Changing a nanobody against a DRTGG domain-containing protein

The target is a DRTGG domain-containing protein from an Acidobacteriota bacterium.

Target sequence: MANPASSKSLTLADVRDLLEAEVLNGNDLSIKVETIGAADLLSDVLATSKPGTLLLTGLVSAQVIRTAIITDLCGVVFVRGKRPTEDIISLARESNIPVLATKLRMFEAAGRLYKAISEIQ

Starting nanobody, numbered sequentially along the chain: QVQLQESGGGLVQAGGSLRLSCAVSGSTVRFNRMGWYRQAPGKQREFVASIRYSGRTNYRDSVKGRFTISRDNAKNTVYLQMNSLKPEDTAVYYCNAFGVPGGGHFYLLKYWGQGTQVTVSS

Predicted complex (target, then binder):
Amino acid sequence: MANPASSKSLTLADVRDLLEAEVLNGNDLSIKVETIGAADLLSDVLATSKPGTLLLTGLVSAQVIRTAIITDLCGVVFVRGKRPTEDIISLARESNIPVLATKLRMFEAAGRLYKAISEIQ
Amino acid sequence: QVQLQESGGGLVQAGGSLRLSCAVSGSTVRFNRMGWYRQAPGKQREFVASIRYSGRTNYRDSVKGRFTISRDNAKNTVYLQMNSLKPEDTAVYYCNAFGVPGGGHFYLLKYWGQGTQVTVSS
């Protein structure tokens, strides 16, 4: 009897392609994204995130990676062409937090992902 | 004064098993994330496995199904069970741990162990 529990979801590889993103840290892009969060304030991330959330943010700070560790984000996408500094990337590497960057603005990035998720069901 | 001490390494034939342990001493801080990394001679240190306080895990693709990470929160210890070992698993294995104090996205506690050698002979 086949296992019916499996369902499709976006992977980080799908996110990279949909957002035309550069991968700044990541050794497994097959990781599944459980949900999407978009925030530029860390208090909002802490209040609303759950394990497996992919965070879209324009905030360039090591505190983003610290928050990802606390809340167990599946990855971080910097939007609007924002680029994390090398110390932020090094921390992400040491903690195995995937990091992508896109030139898309928040609305377009979130919109593309929302549309793709809706098409999967 | 916080120390991470790896143990359990050694020499094993291909196909064999080893269990690594990493004990944290000198601290009662809860660690949000603990993990294992490895470094072979002439190569950069690479991710092997991680485990969260909740028990959620991640693995590098090449070890999935062969390695199992677990933790004992009461003993503040993380383990790596390594089965079906291959010569390419030969490396020094390091544990690490990350903790973020309450309210404390401003501070990241991070520690690395000294490493334990794993050698897999063909």

Every structure and outcome here comes from computation, and none has been measured.

1. The first variant, H105R in CDR3, scores above the starting design and becomes the incumbent. The binder's His105 only grazes target Leu42, Leu46, Arg66, Thr67 and Ile70, and arginine makes no lasting contact, so the contacts do not explain the gain.

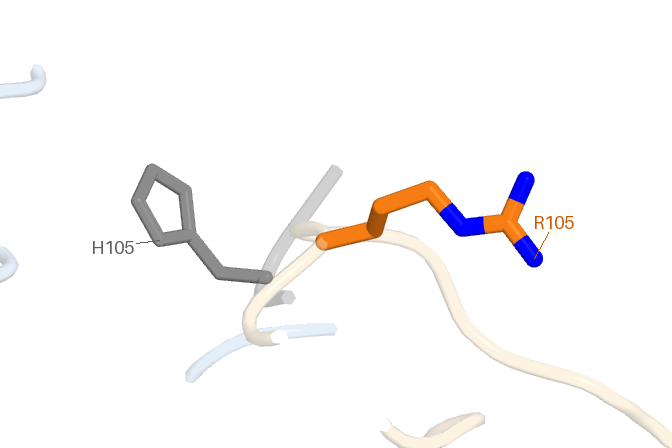
H105R, with the old side chain in gray laid onto the new pose, the new one in orange, and no target residue (otherwise blue) near enough to draw. In every panel, a dashed line is a polar contact in that particular model; a bond that most other predictions lack is treated as absent in the text.

2. Combining S50H in CDR2 with V100W and K110H in CDR3 is predicted to be very harmful. In the incumbent, Ser50 brushes target Asn96, Val100 rests on target Ile70, and Lys110 forms a salt bridge with target Glu94. The variant cannot be placed reliably on the target. Added bulk or the lost charge could be responsible.

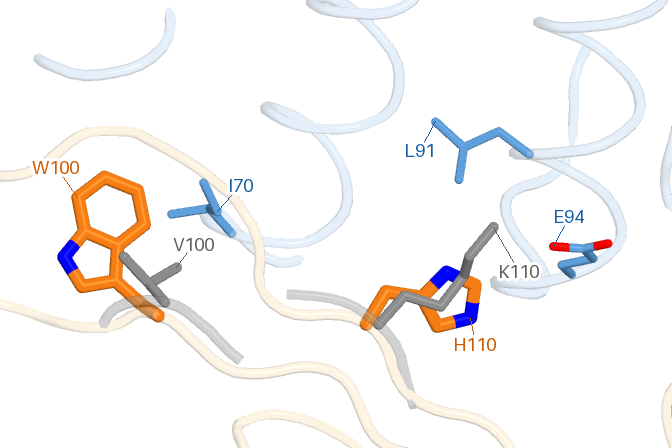
V100W and K110H with target Ile70, Leu91 and Glu94.

3. With R33S in CDR1, predicted binding is much weaker. The binder's Arg33 forms a salt bridge with target Asp72, and it both lies against target Ser95 and hydrogen-bonds to its backbone. Serine yields no dependable pose, probably because it has neither the reach nor the charge for these jobs.

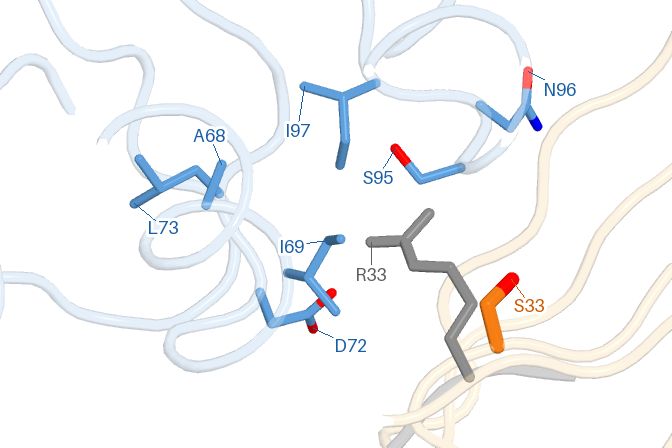
R33S with target residues including Ile69, Asp72 and Ser95.

4. R52S in CDR2 is predicted to boost binding and joins H105R in the incumbent. The binder trades a salt bridge and packing with target Asp72 for a hydrogen bond to the same residue. Elsewhere, its Asn32 now meets target Ile69, Ser50 hydrogen-bonds to target Asn96, and Arg56 reaches target Pro51. With binder Arg33 and Arg56 already paired with Asp72, a small polar residue may let the loops settle better than another arginine does.

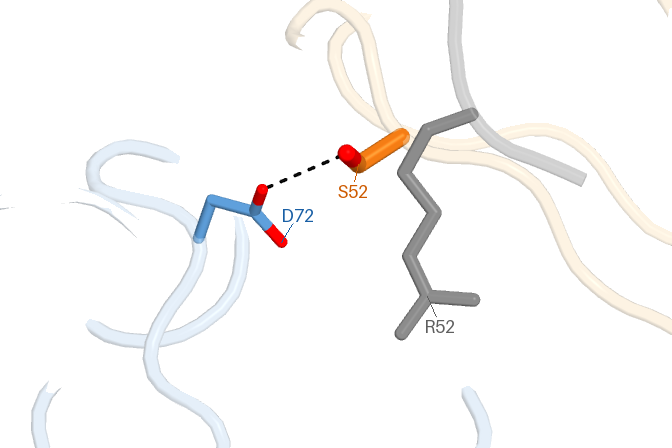
R52S beside target Asp72.

5. The variant carrying R56H in CDR2 and F106V and K110V in CDR3 scores far below the incumbent. Beforehand, binder Arg56 lies along target Pro51, Gly52 and Asp72, and binder Phe106 touches target Gln63. The changes remove the salt-bridge partners Arg56 and Lys110 from target Asp72 and Glu94, a plausible reason why no convincing pose emerges, though no single change can be blamed.

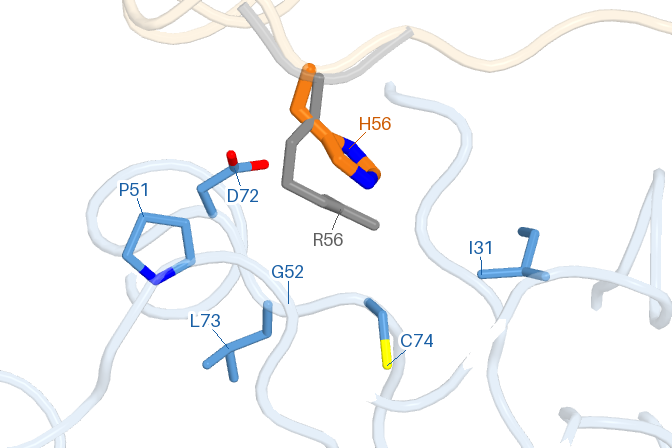
R56H laid onto the earlier pose, with target residues including Pro51, Gly52 and Asp72.

6. Together, R33H in CDR1 and R105K and L108D in CDR3 are computed to be highly unfavorable, and the binder's placement becomes uncertain. Its Arg105 only skims the target, but Arg33 pairs with target Asp72 and Leu108 sits against target Arg66 and Ile69. Losing Arg33 is already costly alone, and a charged aspartate beside nonpolar Ile69 may add to the damage.

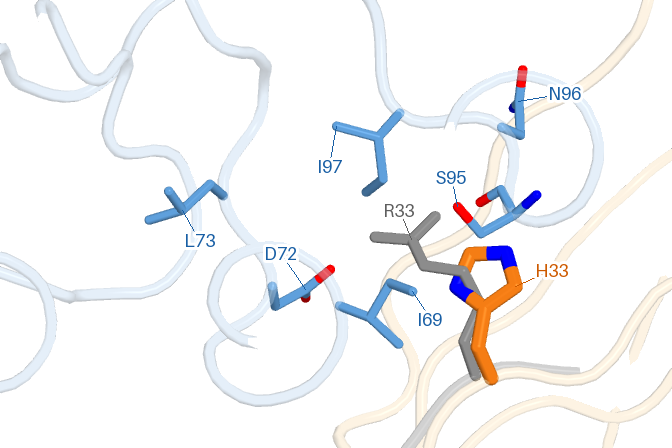
R33H with target residues including Ile69, Asp72 and Ser95.

7. R56I in CDR2 is predicted to diminish binding sharply. Isoleucine still touches target Asp72 but gives up the salt bridge and the packing against Pro51 and Gly52. Binder Arg33 also loses its bridge to Asp72, although binder Ser54 gains a backbone hydrogen bond there. The length and charge of Arg56 seem to organize this whole patch.

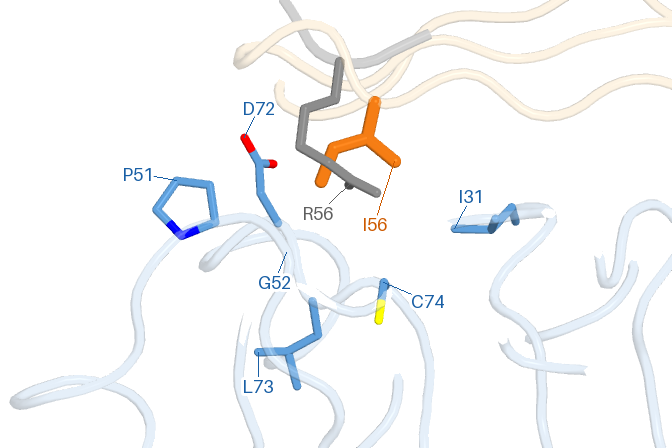
R56I with target residues including Pro51, Gly52 and Asp72.

8. L109Y in CDR3 is predicted to be harmless, but brings no clear gain and is not kept. Neither leucine nor tyrosine holds a contact with the target, which probably explains the tolerance.

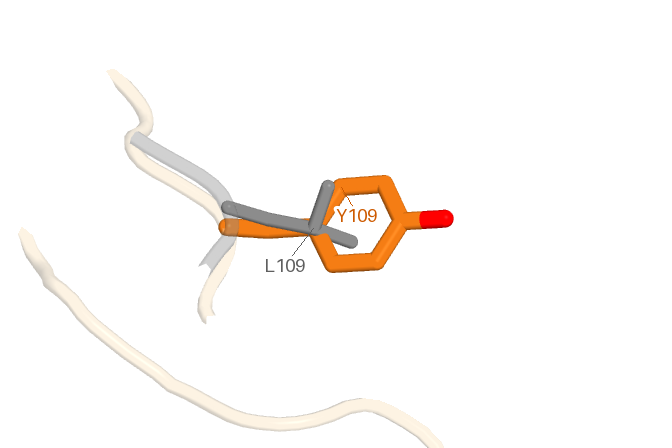
L109Y, with no target residue close enough to draw.

9. Predicted binding is far weaker after S52L in CDR2. Leucine presses against target Asp72 but cannot supply serine's hydrogen bond. The binder also loses Asn32's packing against target Ile69 and the hydrogen bonds from Ser50 to target Asn96 and from Ser54 to Asp72. Both arginine and leucine fare worse than serine here, suggesting that bulk displaces the neighbors.

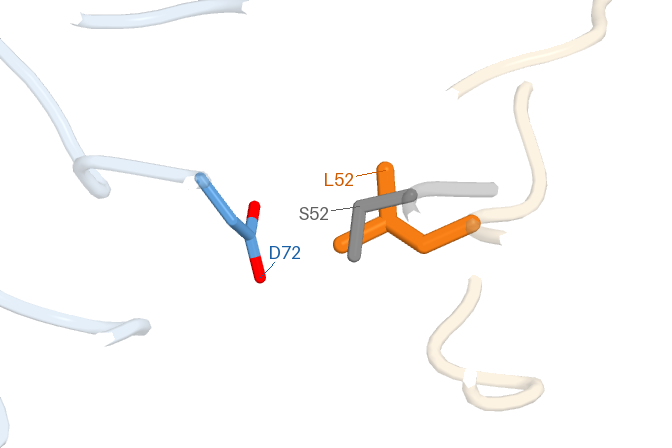
S52L beside target Asp72.

10. V29S in CDR1 scores about level with the incumbent, which stays as it is. Neither side chain engages the target steadily. Binder Phe106 loses its contact with target Gln63 at no evident cost, so that contact may matter little.

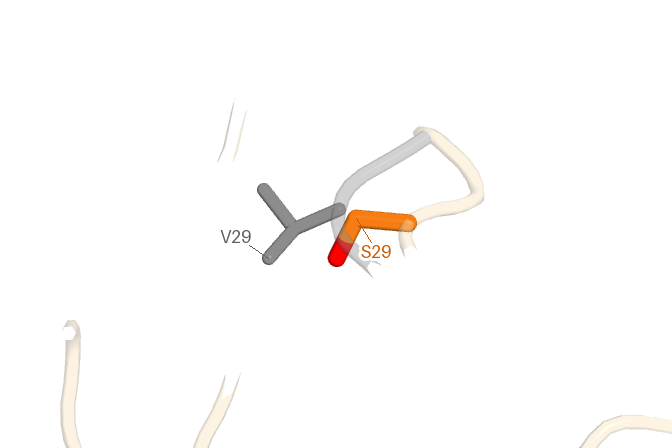
V29S, with no target residue within drawing distance.

11. S50G and N58P in CDR2, with F98V in CDR3, are computed to be unfavorable. Glycine drops the hydrogen bond to target Asn96, while proline keeps the contact with target Ile31. Valine retains phenylalanine's contacts with target Ile69 and Ser95 but misses Glu94. Binder Arg33 shifts its packing from target Ser95 to Ile97 and gains backbone partners, while the binder's own Asn96 loses its bond to the Glu94 backbone. The losses apparently outweigh the gains.

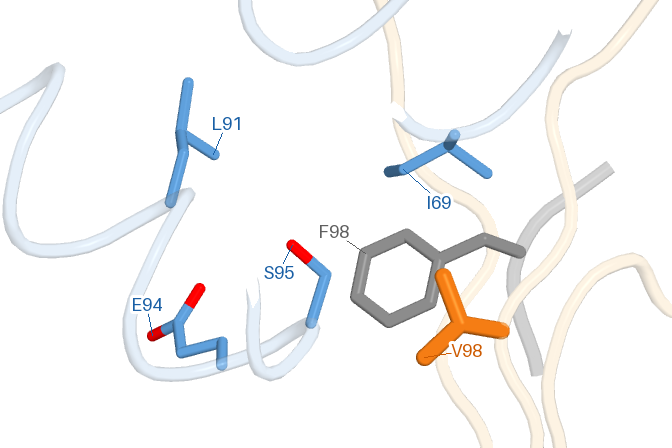
F98V with target Ile69, Leu91, Glu94 and Ser95.

12. S50K in CDR2, alongside N96E and L108Q in CDR3, is predicted to be very harmful. In the incumbent, Ser50 hydrogen-bonds to target Asn96, binder Asn96 bonds to the backbone of target Glu94, and Leu108 covers target Arg66 and Ile69. The variant has no trustworthy pose to inspect, but a crowded lysine, a negative charge near Glu94 or poorer nonpolar packing could each contribute.

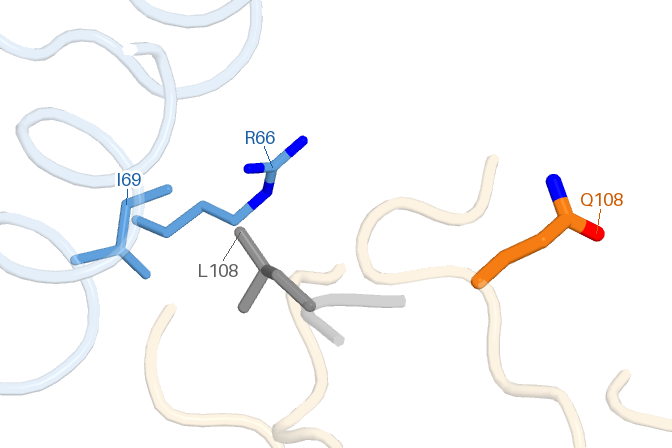
L108Q laid onto the earlier pose, with target Arg66 and Ile69.

13. N96H alone, at the base of CDR3, scores far below the incumbent. Asparagine's hydrogen bond to the backbone of target Glu94 disappears, and histidine finds no stable partner. Framework Tyr37 also loses its packing and hydrogen bond with Glu94, and binder Arg33 stops packing against target Ser95. The ring may fit poorly where a compact amide sits comfortably.

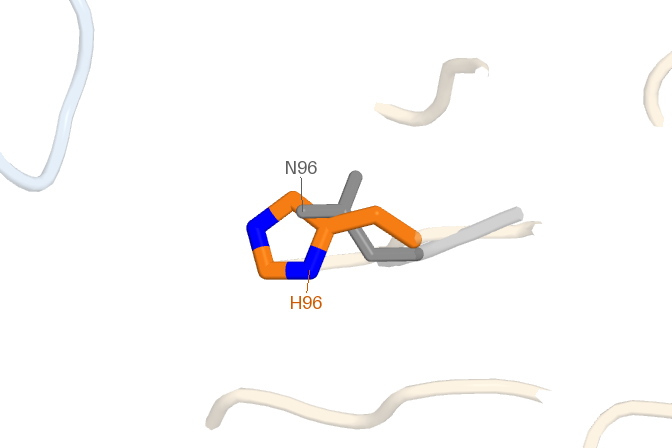
N96H, with the old binder laid onto the new pose and no target residue near enough to draw.

14. R105Q in CDR3 leaves predicted binding essentially unchanged, so arginine stays. It only brushes target Gln63 and Ile70, and glutamine makes no persistent contact. The earlier gain at this position therefore seems not to depend on positive charge.

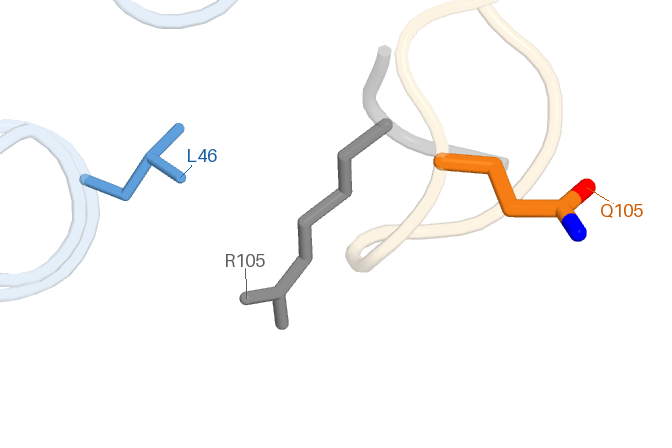
R105Q near target Leu46.

15. N58S in CDR2, with G102L and F106I in CDR3, is predicted to be helpful, and all three changes enter the incumbent. Where Asn58 touches target Ile31, serine meets target Asp28 and hydrogen-bonds to target Asn96. Binder position 102 still makes no steady contact, and position 106 exchanges target Gln63 for a faint touch on Ile70. Binder Asn32 and Arg33 gain hydrogen bonds to the target backbone at Ile70 and Asn96, respectively, and Arg33 now lies against target Ile69. The fit looks closer, but the credit cannot be divided among the changes.

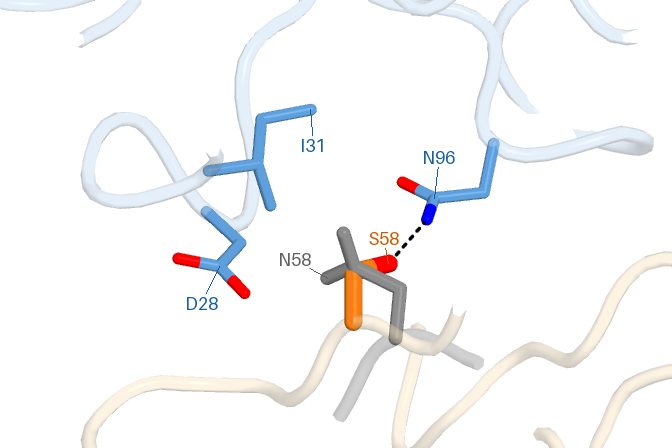
N58S with target Asp28, Ile31 and Asn96.

16. The CDR3 changes N96D, I106S and K110L are predicted to diminish binding greatly. Binder positions 96 and 110 both let go of target Glu94, losing the backbone hydrogen bond and the salt bridge, while position 106 merely shifts its light touch from target Ile70 to Leu46. Binder Arg33 and Tyr37 also lose contacts along target Ser95 to Ile97. Adding an acid and removing a base near Glu94 is a likely cause.

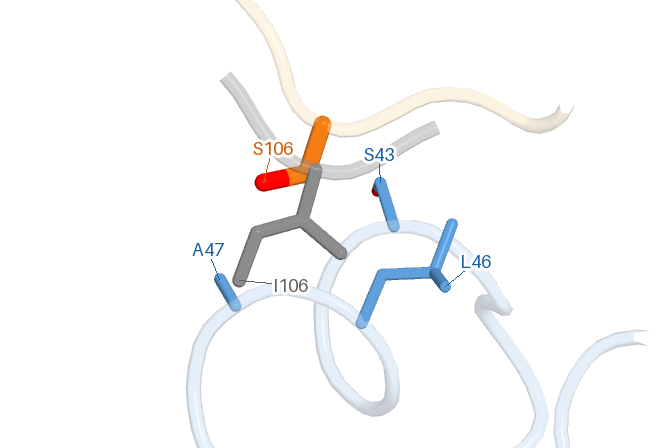
I106S, with the old binder laid onto the new pose, near target Ser43, Leu46 and Ala47.

17. F98E in CDR3 is computed to be strongly unfavorable. The phenylalanine ring spans target Ile69, Leu91, Glu94 and Ser95, whereas glutamate only touches Ile69 and hydrogen-bonds to Ser95. Binder Arg33 also loses its salt bridge with target Asp72 and its contacts with target Asn96 and Ile97. A carboxylate probably suits this partly nonpolar surface poorly, especially beside Glu94.

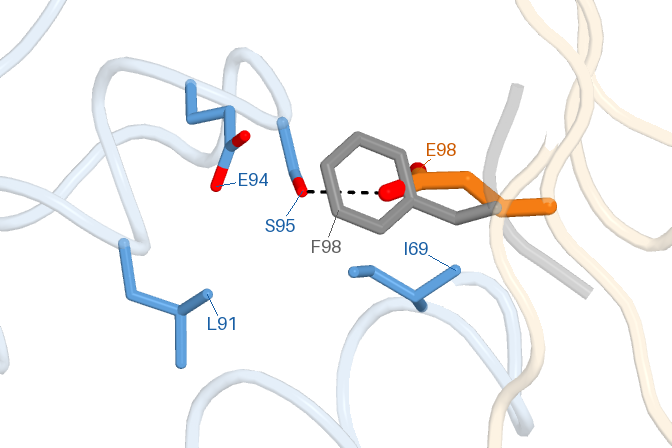
F98E with target Ile69, Leu91, Glu94 and Ser95.

The best design overall is variant 15, which carries H105R, R52S, N58S, G102L and F106I and scores far above the starting nanobody.

Its sequence: QVQLQESGGGLVQAGGSLRLSCAVSGSTVRFNRMGWYRQAPGKQREFVASISYSGRTSYRDSVKGRFTISRDNAKNTVYLQMNSLKPEDTAVYYCNAFGVPLGGRIYLLKYWGQGTQVTVSS

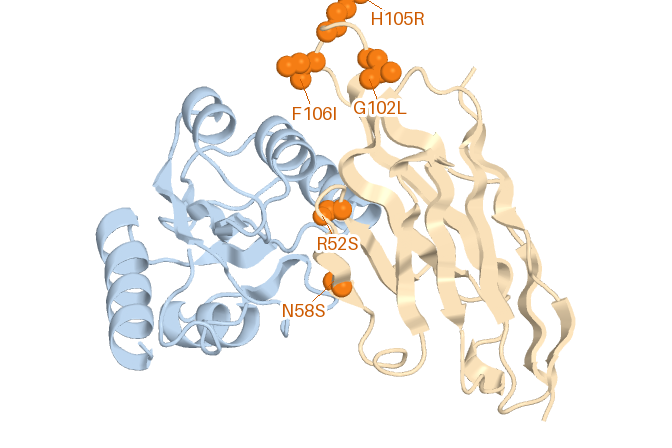
The whole final complex, with the target in pale blue, the binder in pale orange and the side chains that differ from the start as orange spheres.

The predictions favor a binder that engages target Asp72 and Glu94 and covers the nonpolar helix surfaces nearby. At Asp72, they favor long, positive arginines at binder positions 33 and 56, with a small hydrogen-bonding serine at 52. More salt bridges are not automatically better, since serine outperforms arginine at that position.

Around target Glu94, the favored binder has a compact asparagine at 96 and an aromatic ring at 98 that also covers target Ile69 and Leu91. Its Tyr37 and Lys110 add contacts with Glu94, its Val100 and Leu108 cover target Ile70 and Ile69, and its Ser50 and Ser58 hydrogen-bond to target Asn96, although none of these supporting residues is tested alone. Binder positions 29, 105 and 109 appear more forgiving.

The predictions argue against shortening or neutralizing the binder's Arg33 or Arg56, adding bulk at 52 or 96, and placing negative charge near target Glu94.